Designing an antibody against Pseudomonas acyl carrier protein

The target is acyl carrier protein from Pseudomonas: MLLVGFSVRFETEGKVIELLSDYFSMDYGVIVLGSSLVEDLYVDSIELLEIVMMLNDAFGIVLPEREVANLRVVDDICCLVWAEQSLIDN

The starting antibody Fv, with each chain numbered sequentially: VH: QVQLQESGPGLVKPSQTLSLSCTVSGGSEPIGSTVDSWIRQYPGKGLEWIGYILTDGSTNYNPSLKSRITISQHTSENQFSLKLNSVTVADTAVYYCARWGPPGPGGGFSAIWGQGTMVTVSS VL: QSVLTQPPSASGSPGQSVTISCTGTSSDTGLLDYVSWYQHHPGKAPKLIISEVSKRPSGVPDRFSGSKSGNTASLTVSGLQAEDEAEYYCSSVDSSDNIVFGGGTKLTVL

Here is the predicted structure of the unmutated complex.
């Protein structure tokens, strides 16, 4: 479903934010969709790989390395996870 | 803590446009996407969804009402609004605004409703 | 008619359990995958009590539970108390992203 219910969107966003909050040891609500990976979360290349592995495991997906290089804000992560979930479910 | 409050006239004459605002107050910026919705309840009846507006400004309207509905965002005032054209007595109801958002701690999506405002359509 | 069908009323005595059903149409097979339940006391804001079939938001008593079997979702209220007397609505999102509500069930505590 291309316009799948907003419940699926909320579920993916919530889980991504929860996983990132756990990874950075931050309280829920500190990380938001607009949070910059570099400027707000100070993600380096090793942490990015760890985050990608965590996401792949949690969602049962494989995030493409080409797309990972373009991630700038948390919302980009949510969109990429959502896109990869859609490919696998088909 | 986020709160929603409906405002607008309690009495509207037939054939006029019903205009309502919902003010969102309290709390910080939402951590994720929101769905801002209008719902109404006829006297002694159940709930009827009117329509919603998403964070990106896109809308979806109940097909039975679509030709008469406009829902708009007023982000600088933390408000969203409903206009319902050409009202009749059948539009007499309690009108609610609601916000659906990403899950909070403990899981499940969030949903916050206003207390509702009674609108009577009468000559 | 609503695409989600609820009984118009339900009742039980204090301390008992009551189950309220919410049946979808056969033509919308995914309708109940994300069902939510709202409690509505007249004159107050509706309150979300169950989301995503069975998830209970923080602050909702554990005597409220939700489940799904086939094309029917159920809300179970155990250990009935006088304050549970209210209207209960199931809700979901259809394949066109329209929000739908059941017709509502008036729960009376005898």
């Amino acid at each position: 479903m291309l316009l799948v219910g907003f419940s699926v969107r909320f579920e993916t966003e919530g889980k991504v934010i929860e996983l990132l909050s756990d990874y950075f040891s931050m309280d829920y609500g500190v990380i938001v969709l607009g949070s910059s990976l570099v400027e707000d979360l100070y993600v380096d290349s090793i942490e990015l790989l760890e985050i990608v592995m965590m996401l792949n495991d949690a969602f049962g997906i494989v995030l493409p390395e080409r797309e990972v290089a373009n991630l700038r804000v948390v919302d980009d992560i949510c969109c990429l996870v959502w896109a990869e979930q859609s490919l696998i479910d088909n | 803590q986020v709160q929603l409050q409906e405002s607008g006239p309690g009495l509207v004459k037939p054939s006029q446009t019903l205009s309502l605002s919902c003010t969102v107050s309290g709390g910080s910026e939402p951590i994720g996407s929101t769905v801002d919705s209008w719902i109404r309840q006829y006297p002694g009846k159940g709930l009827e969804w009117i329509g919603y507006i998403l964070t990106d400004g896109s809308t979806n309207y109940n097909p039975s009402l679509k030709s008469r509905i406009t829902i708009s965002q007023h982000t600088s005032e933390n408000q969203f609004s409903l206009k319902l054209n050409s009202v009749t007595v059948a539009d007499t109801a309690v009108y609610y605004c609601a916000r659906w958002g990403p899950p909070g701690p403990g899981g499940g999506f969030s949903a916050i409703w206003g207390q509702g405002t009674m609108v009577t359509v009468s000559s | 008619q609503s695409v989600l069908t609820q009984p118009p009323s339900a009742s039980g005595s204090p301390g008992q359990s009551v189950t309220i059903s919410c049946t979808g149409t056969s033509s919308d097979t995914g309708l109940l995958d994300y069902v939510s339940w709202y409690q509505h006391h007249p004159g107050k804001a509706p309150k979300l009590i169950i989301s995503e079939v069975s998830k209970r938001p923080s602050g909702v008593p554990d005597r409220f539970s939700g489940s799904k079997s086939g094309n029917t979702a159920s809300l179970t209220v155990s250990g009935l108390q006088a304050e549970d007397e209210a209207e209960y609505y199931c809700s979901s999102v259809d394949s066109s992203d329209n929000i739908v509500f059941g017709g509502g069930t008036k729960l009376t505590v005898l």

All structures and outcomes described here come from a structural model and have not been verified by measurement.

Round 1. The first swap is heavy-chain F109R, in CDR-H3. The starting design has no reliable placement on the target, so F109 has no known partners. Predicted binding is essentially unchanged, and the swap is dropped. Trading an aromatic ring for a positive charge does not by itself settle the antibody on a site.

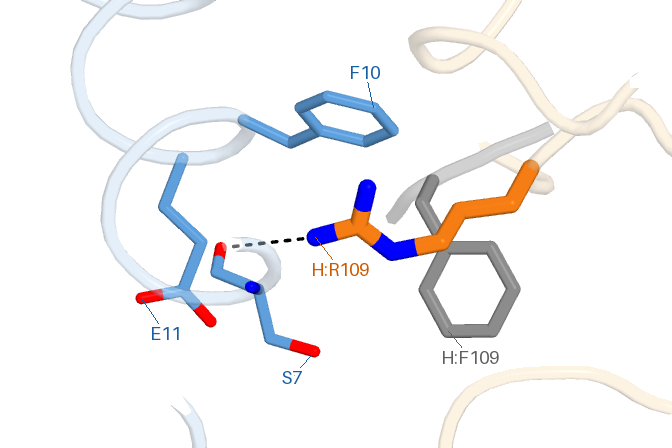
Heavy-chain F109R near target S7, F10 and E11, with the old side chain in gray, the new one in orange and target residues in blue. Here and below, any dashes link polar atoms that lie close in one sampled model; the description keeps to bonds found in a majority of the models.

Round 2. Light-chain D97V replaces a CDR-L3 aspartate whose contacts are likewise undefined. Predicted affinity falls. The valine variant has no dependable pose either, so contacts cannot explain the loss, and the aspartate stays.

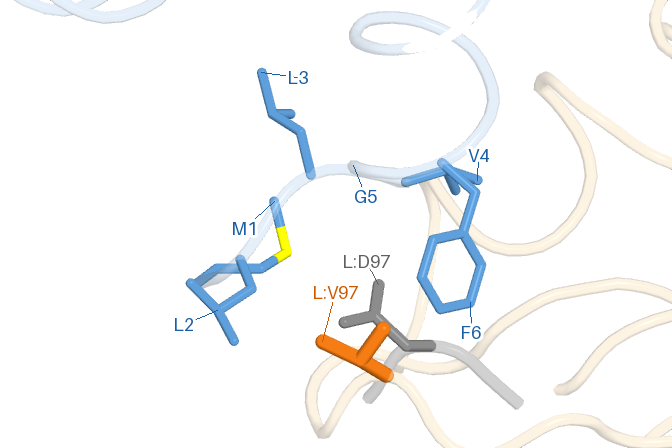
Light-chain D97V beside target residues M1 to F6.

Round 3. Heavy-chain G101Q adds a side chain in CDR-H3, where the glycine has no assignable contacts. The predicted effect is about neutral. The glutamine only grazes target F10, probably too lightly to matter, and the starting design remains the best so far.

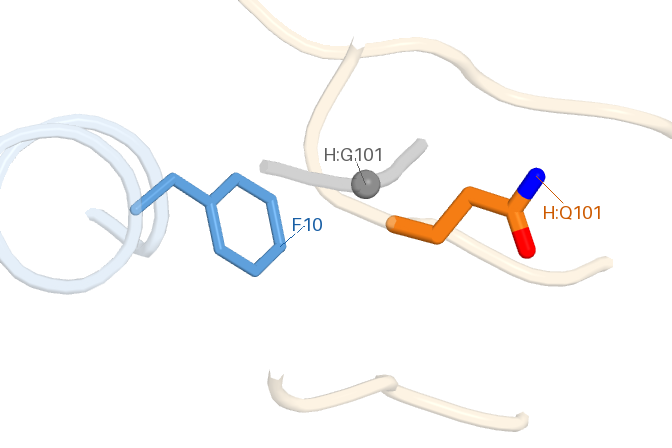
Heavy-chain G101Q with target F10.

Round 4. Heavy-chain F109R returns, now with light-chain L32K in CDR-L1. Neither old residue has established contacts. Predicted affinity rises sharply, and both swaps are carried forward. The antibody now takes a defined position, with heavy-chain R109 lying against target F10, hydrogen bonding to its backbone and forming a salt bridge with target E13. Arginine suits such a spot because its long stem can pack on a ring while its charged tip reaches polar partners. Light-chain K32 makes no lasting contact, yet F109R alone made no difference in round 1. The lysine therefore appears to matter, alone or through the pairing, perhaps by adding positive charge near an acidic target.

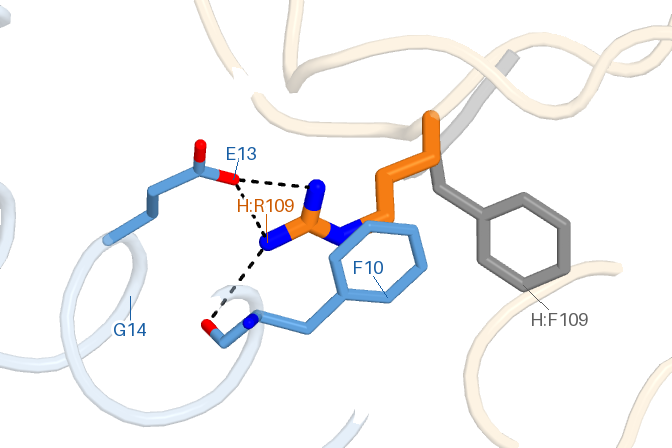
Heavy-chain F109R with target F10, E13 and G14, the old binder superimposed on the new pose.

Round 5. Heavy-chain S33D alters a CDR-H1 serine that rests on target F10 and hydrogen bonds to target E13 through both backbone and side chain. Predicted binding is greatly reduced. The aspartate packs and forms a salt bridge with target R9, but it also sits close to the negative charge of E13. Elsewhere, heavy-chain G106 loses its backbone hydrogen bond to target G29. Repulsion and lost hydrogen bonds probably outweigh the new ion pair, a reminder to check every neighbor of an added charge.

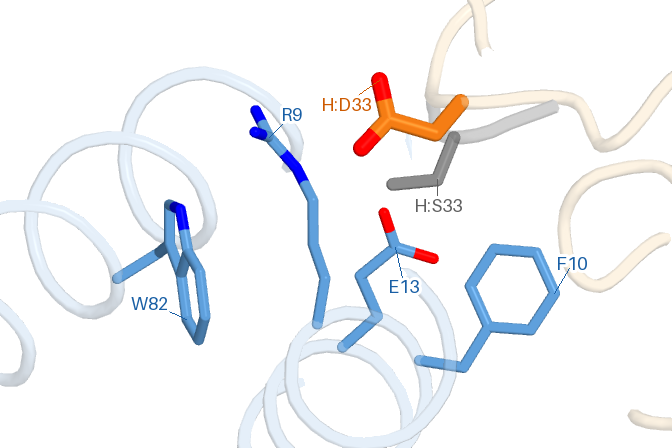
Heavy-chain S33D with target R9, F10, E13 and W82.

Round 6. Next comes light-chain D97W. In the best design so far, D97 packs against target G5, F6 and S7, hydrogen bonding to the backbone of F6 and S7 and to the S7 side chain. The predicted effect is strongly negative. The model can no longer place the antibody with confidence. Target F6 and S7 lie at the start of a helix, where exposed backbone NH groups typically welcome a carboxylate, and tryptophan cannot accept those hydrogen bonds.

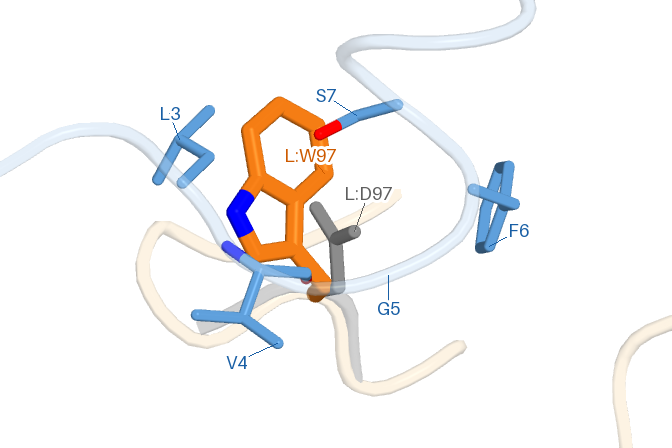
Light-chain D97W with target L3 to S7, the variant superimposed on the earlier design's pose.

Round 7. Light-chain D97F puts a smaller aromatic ring in place of the same aspartate, with its hold on target G5, F6 and S7. Predicted affinity falls steeply. Again no reliable pose emerges. Since valine also fared poorly in round 2, missing polar chemistry is a likelier common cause than bulk alone.

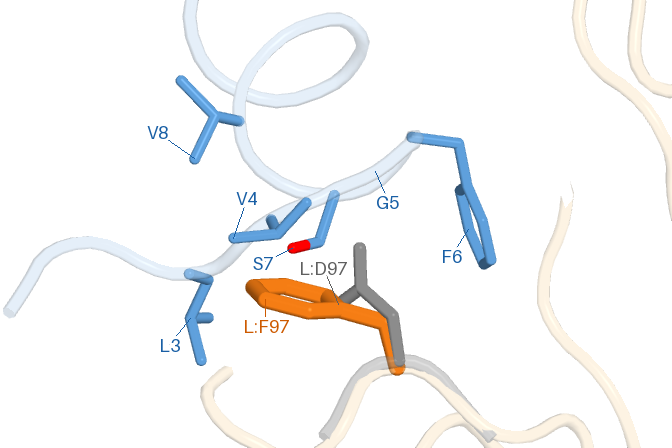
Light-chain D97F with target L3 to V8, overlaid on the earlier design's pose.

Round 8. Heavy-chain I31T and V35I are made together in CDR-H1. I31 packs against target L33, G34 and D75, and V35 against target F6 and F10. Predicted binding is reduced. Both new residues keep the same partners, so the contacts offer no clear explanation. Threonine may supply too little nonpolar surface, or isoleucine may crowd the target's rings, but the two swaps cannot be separated here.

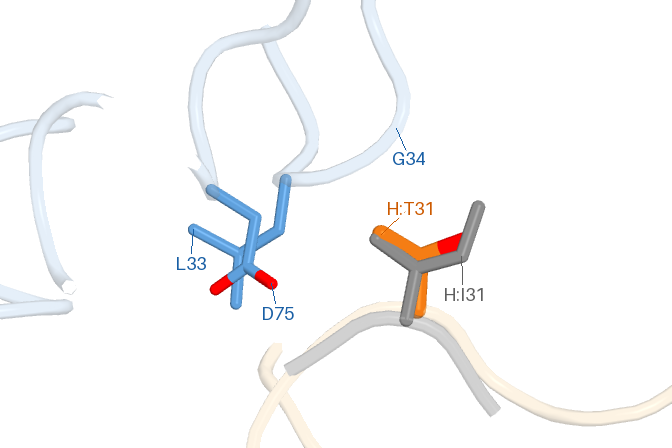
Heavy-chain I31T with target L33, G34 and D75.

Round 9. Heavy-chain R109L is paired with light-chain S95E, in CDR-L3. The arginine engages target F10 and E13, while the serine has no persistent contact. The pair causes a large fall in predicted affinity. Leucine still packs on F10 but offers neither the hydrogen bond nor the salt bridge, and the glutamate finds no steady partner. The pose also shifts, moving heavy-chain I31 from target L33, G34 and D75 to target Y28, G29 and V32. Losing the arginine's polar bonds is a plausible cause, though the added negative charge may share the blame.

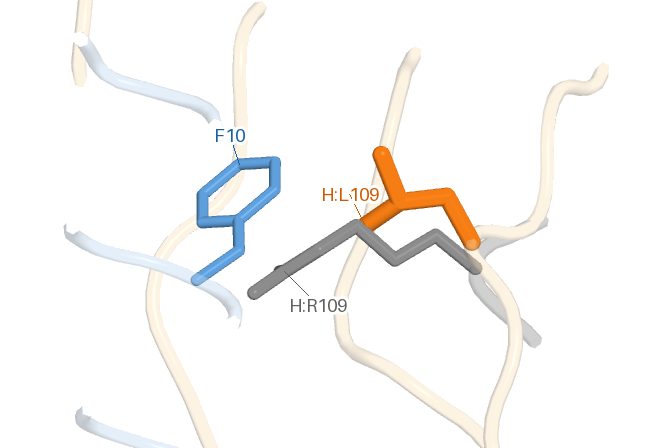
Heavy-chain R109L with target F10, the old binder superimposed on the new pose.

Round 10. Heavy-chain D56Q, in CDR-H2, accompanies heavy-chain G106L, in CDR-H3. D56 forms a salt bridge with target R9, and G106 makes a backbone-to-backbone hydrogen bond with target G29. The predicted effect is heavily negative. Glutamine packs on R9 and hydrogen bonds to it, but the charge pairing is gone. Leucine merely brushes target Y28, without the G29 bond, and heavy-chain P105 comes away from target V32. Glycine may be what lets this loop approach so closely, although either swap could account for the loss.

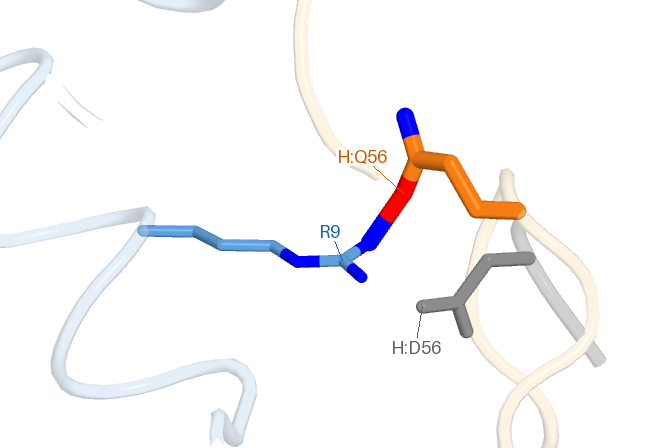
Heavy-chain D56Q with target R9.

Round 11. Heavy-chain I31L moves the branch point of the side chain that sits on target L33, G34 and D75. Predicted affinity falls. Leucine makes only faint contact with those residues, and new packing between heavy-chain S33 and target R9 does not make up for it. The two isomers are similarly hydrophobic, so shape probably decides the matter.

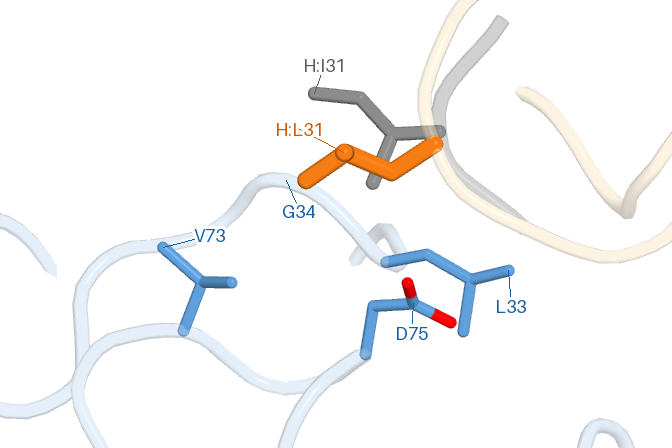
Heavy-chain I31L with target L33, G34, V73 and D75.

Round 12. Light-chain Y34S, in CDR-L1, is combined with light-chain D97Y. Y34 packs on target F10 and hydrogen bonds to the backbone of target F10 and E11, while D97 holds target G5, F6 and S7. Predicted binding is much reduced, and the pose becomes uncertain. Serine is probably too short to stand in for tyrosine. However, aromatic replacements for D97 were already very costly alone, so this round says little about Y34 itself.

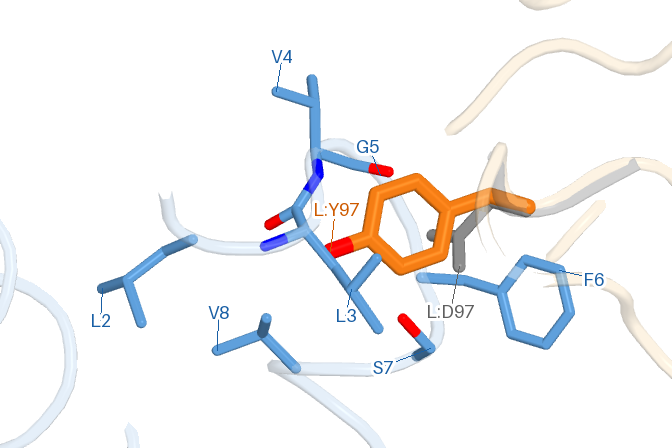
Light-chain D97Y with target L2 to V8, overlaid on the earlier design's pose.

Round 13. Light-chain T29V exchanges a hydroxyl for a methyl group at a CDR-L1 position with no stable target contact. Predicted binding is improved, and the swap joins the best design so far. Valine makes no stable contact either, but nearby light-chain K32 gains a hydrogen bond to target S7, while light-chain I99 loses its packing on target F6. The benefit is probably indirect, perhaps a small adjustment of the loop that positions the lysine.

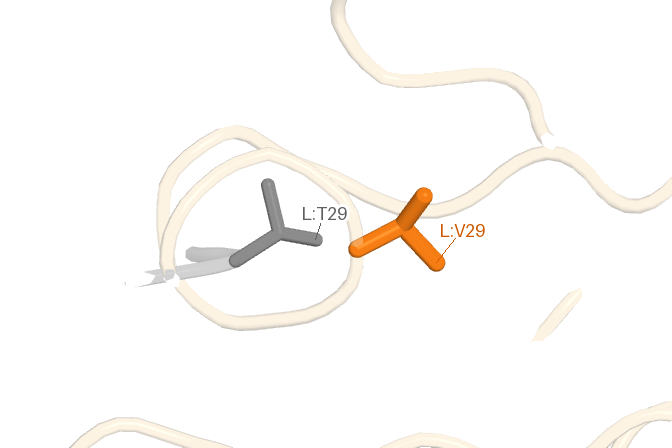
Light-chain T29V, with no target residue near enough to be drawn.

Round 14. Heavy-chain I31L is tried on this updated design, where the isoleucine still lies against target L33, G34 and D75. The predicted effect is negative. Leucine packs on L33 and D75 but misses G34. The backbone of heavy-chain G32 gains a hydrogen bond to D75, while light-chain D97 stops packing on target S7. The same result in two backgrounds suggests that isoleucine fits this surface better.

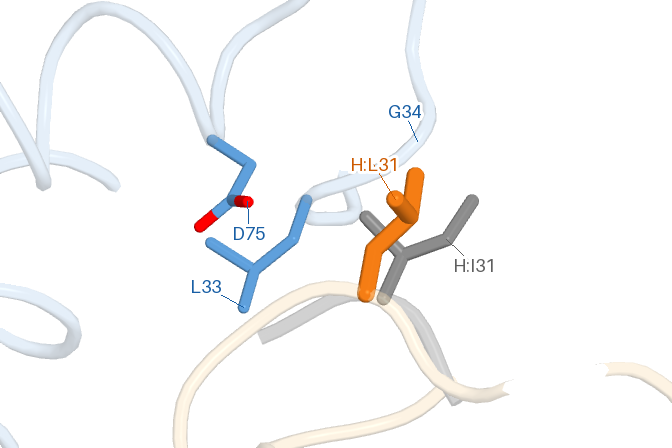
Heavy-chain I31L with target L33, G34 and D75.

Round 15. Heavy-chain P103Q and G104T change adjacent CDR-H3 residues. The proline packs on target I17 and L33, and the glycine lightly touches target G29 and V32. Predicted affinity falls. Glutamine only skims target G14 and I17, and threonine has no consistent contact. Heavy-chain R109 gains packing on target E13, but heavy-chain P105 leaves target V32 and heavy-chain G106 loses its bond to target G29. Proline and glycine have unusual backbone preferences, so one or both swaps probably reshape the loop.

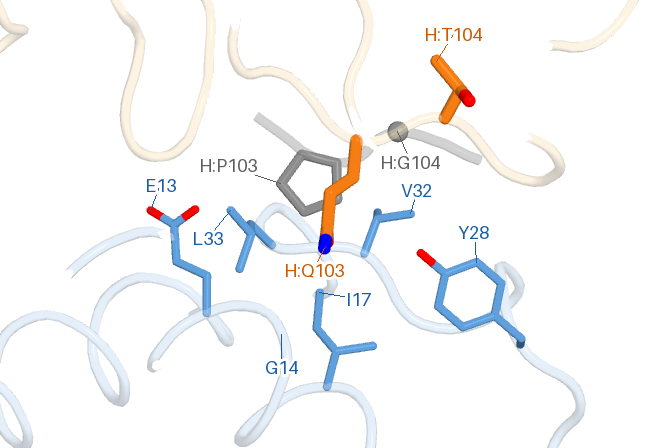
Heavy-chain P103Q and G104T with target E13, G14, I17, Y28, V32 and L33.

The best design overall is that of round 13, carrying heavy-chain F109R and light-chain L32K and T29V. Its predicted binding is far better than that of the starting design, and its modelled interface is of moderate confidence.

Its sequence is: VH: QVQLQESGPGLVKPSQTLSLSCTVSGGSEPIGSTVDSWIRQYPGKGLEWIGYILTDGSTNYNPSLKSRITISQHTSENQFSLKLNSVTVADTAVYYCARWGPPGPGGGRSAIWGQGTMVTVSS VL: QSVLTQPPSASGSPGQSVTISCTGTSSDVGLKDYVSWYQHHPGKAPKLIISEVSKRPSGVPDRFSGSKSGNTASLTVSGLQAEDEAEYYCSSVDSSDNIVFGGGTKLTVL

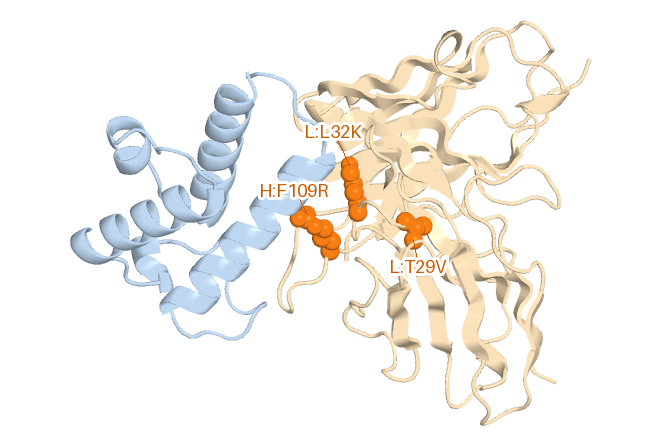
The final complex, with the target in pale blue, the binder in pale orange and the side chains that differ from the start as orange spheres.

For this target, the predictions favor nonpolar cover over F6 and F10, surrounded by well-matched polar groups. Heavy-chain V35 and W100 pack on both target rings, while heavy-chain Y52 and L54 and light-chain V93 add to the cover on F6. Light-chain Y34 rests on target S7 and F10. Most of these binder residues were never varied, so their roles are read from the model.

Around that core, the predictions favor aspartate at light-chain 97 for the target backbone at F6 and S7, and lysine at light-chain 32 for S7, apparently helped by valine at light-chain 29. Target E13 is best met by arginine at heavy-chain 109 and a small, neutral hydrogen bonder at heavy-chain 33. At the target's G29 to G34 loop, the preference is for isoleucine at heavy-chain 31 and the original prolines and glycines of heavy-chain 103 to 106. The predictions argue against hydrophobic or aromatic replacements for light-chain D97, a negative charge beside target E13, leucine at heavy-chain 31 and, more tentatively, larger side chains at the tip of CDR-H3.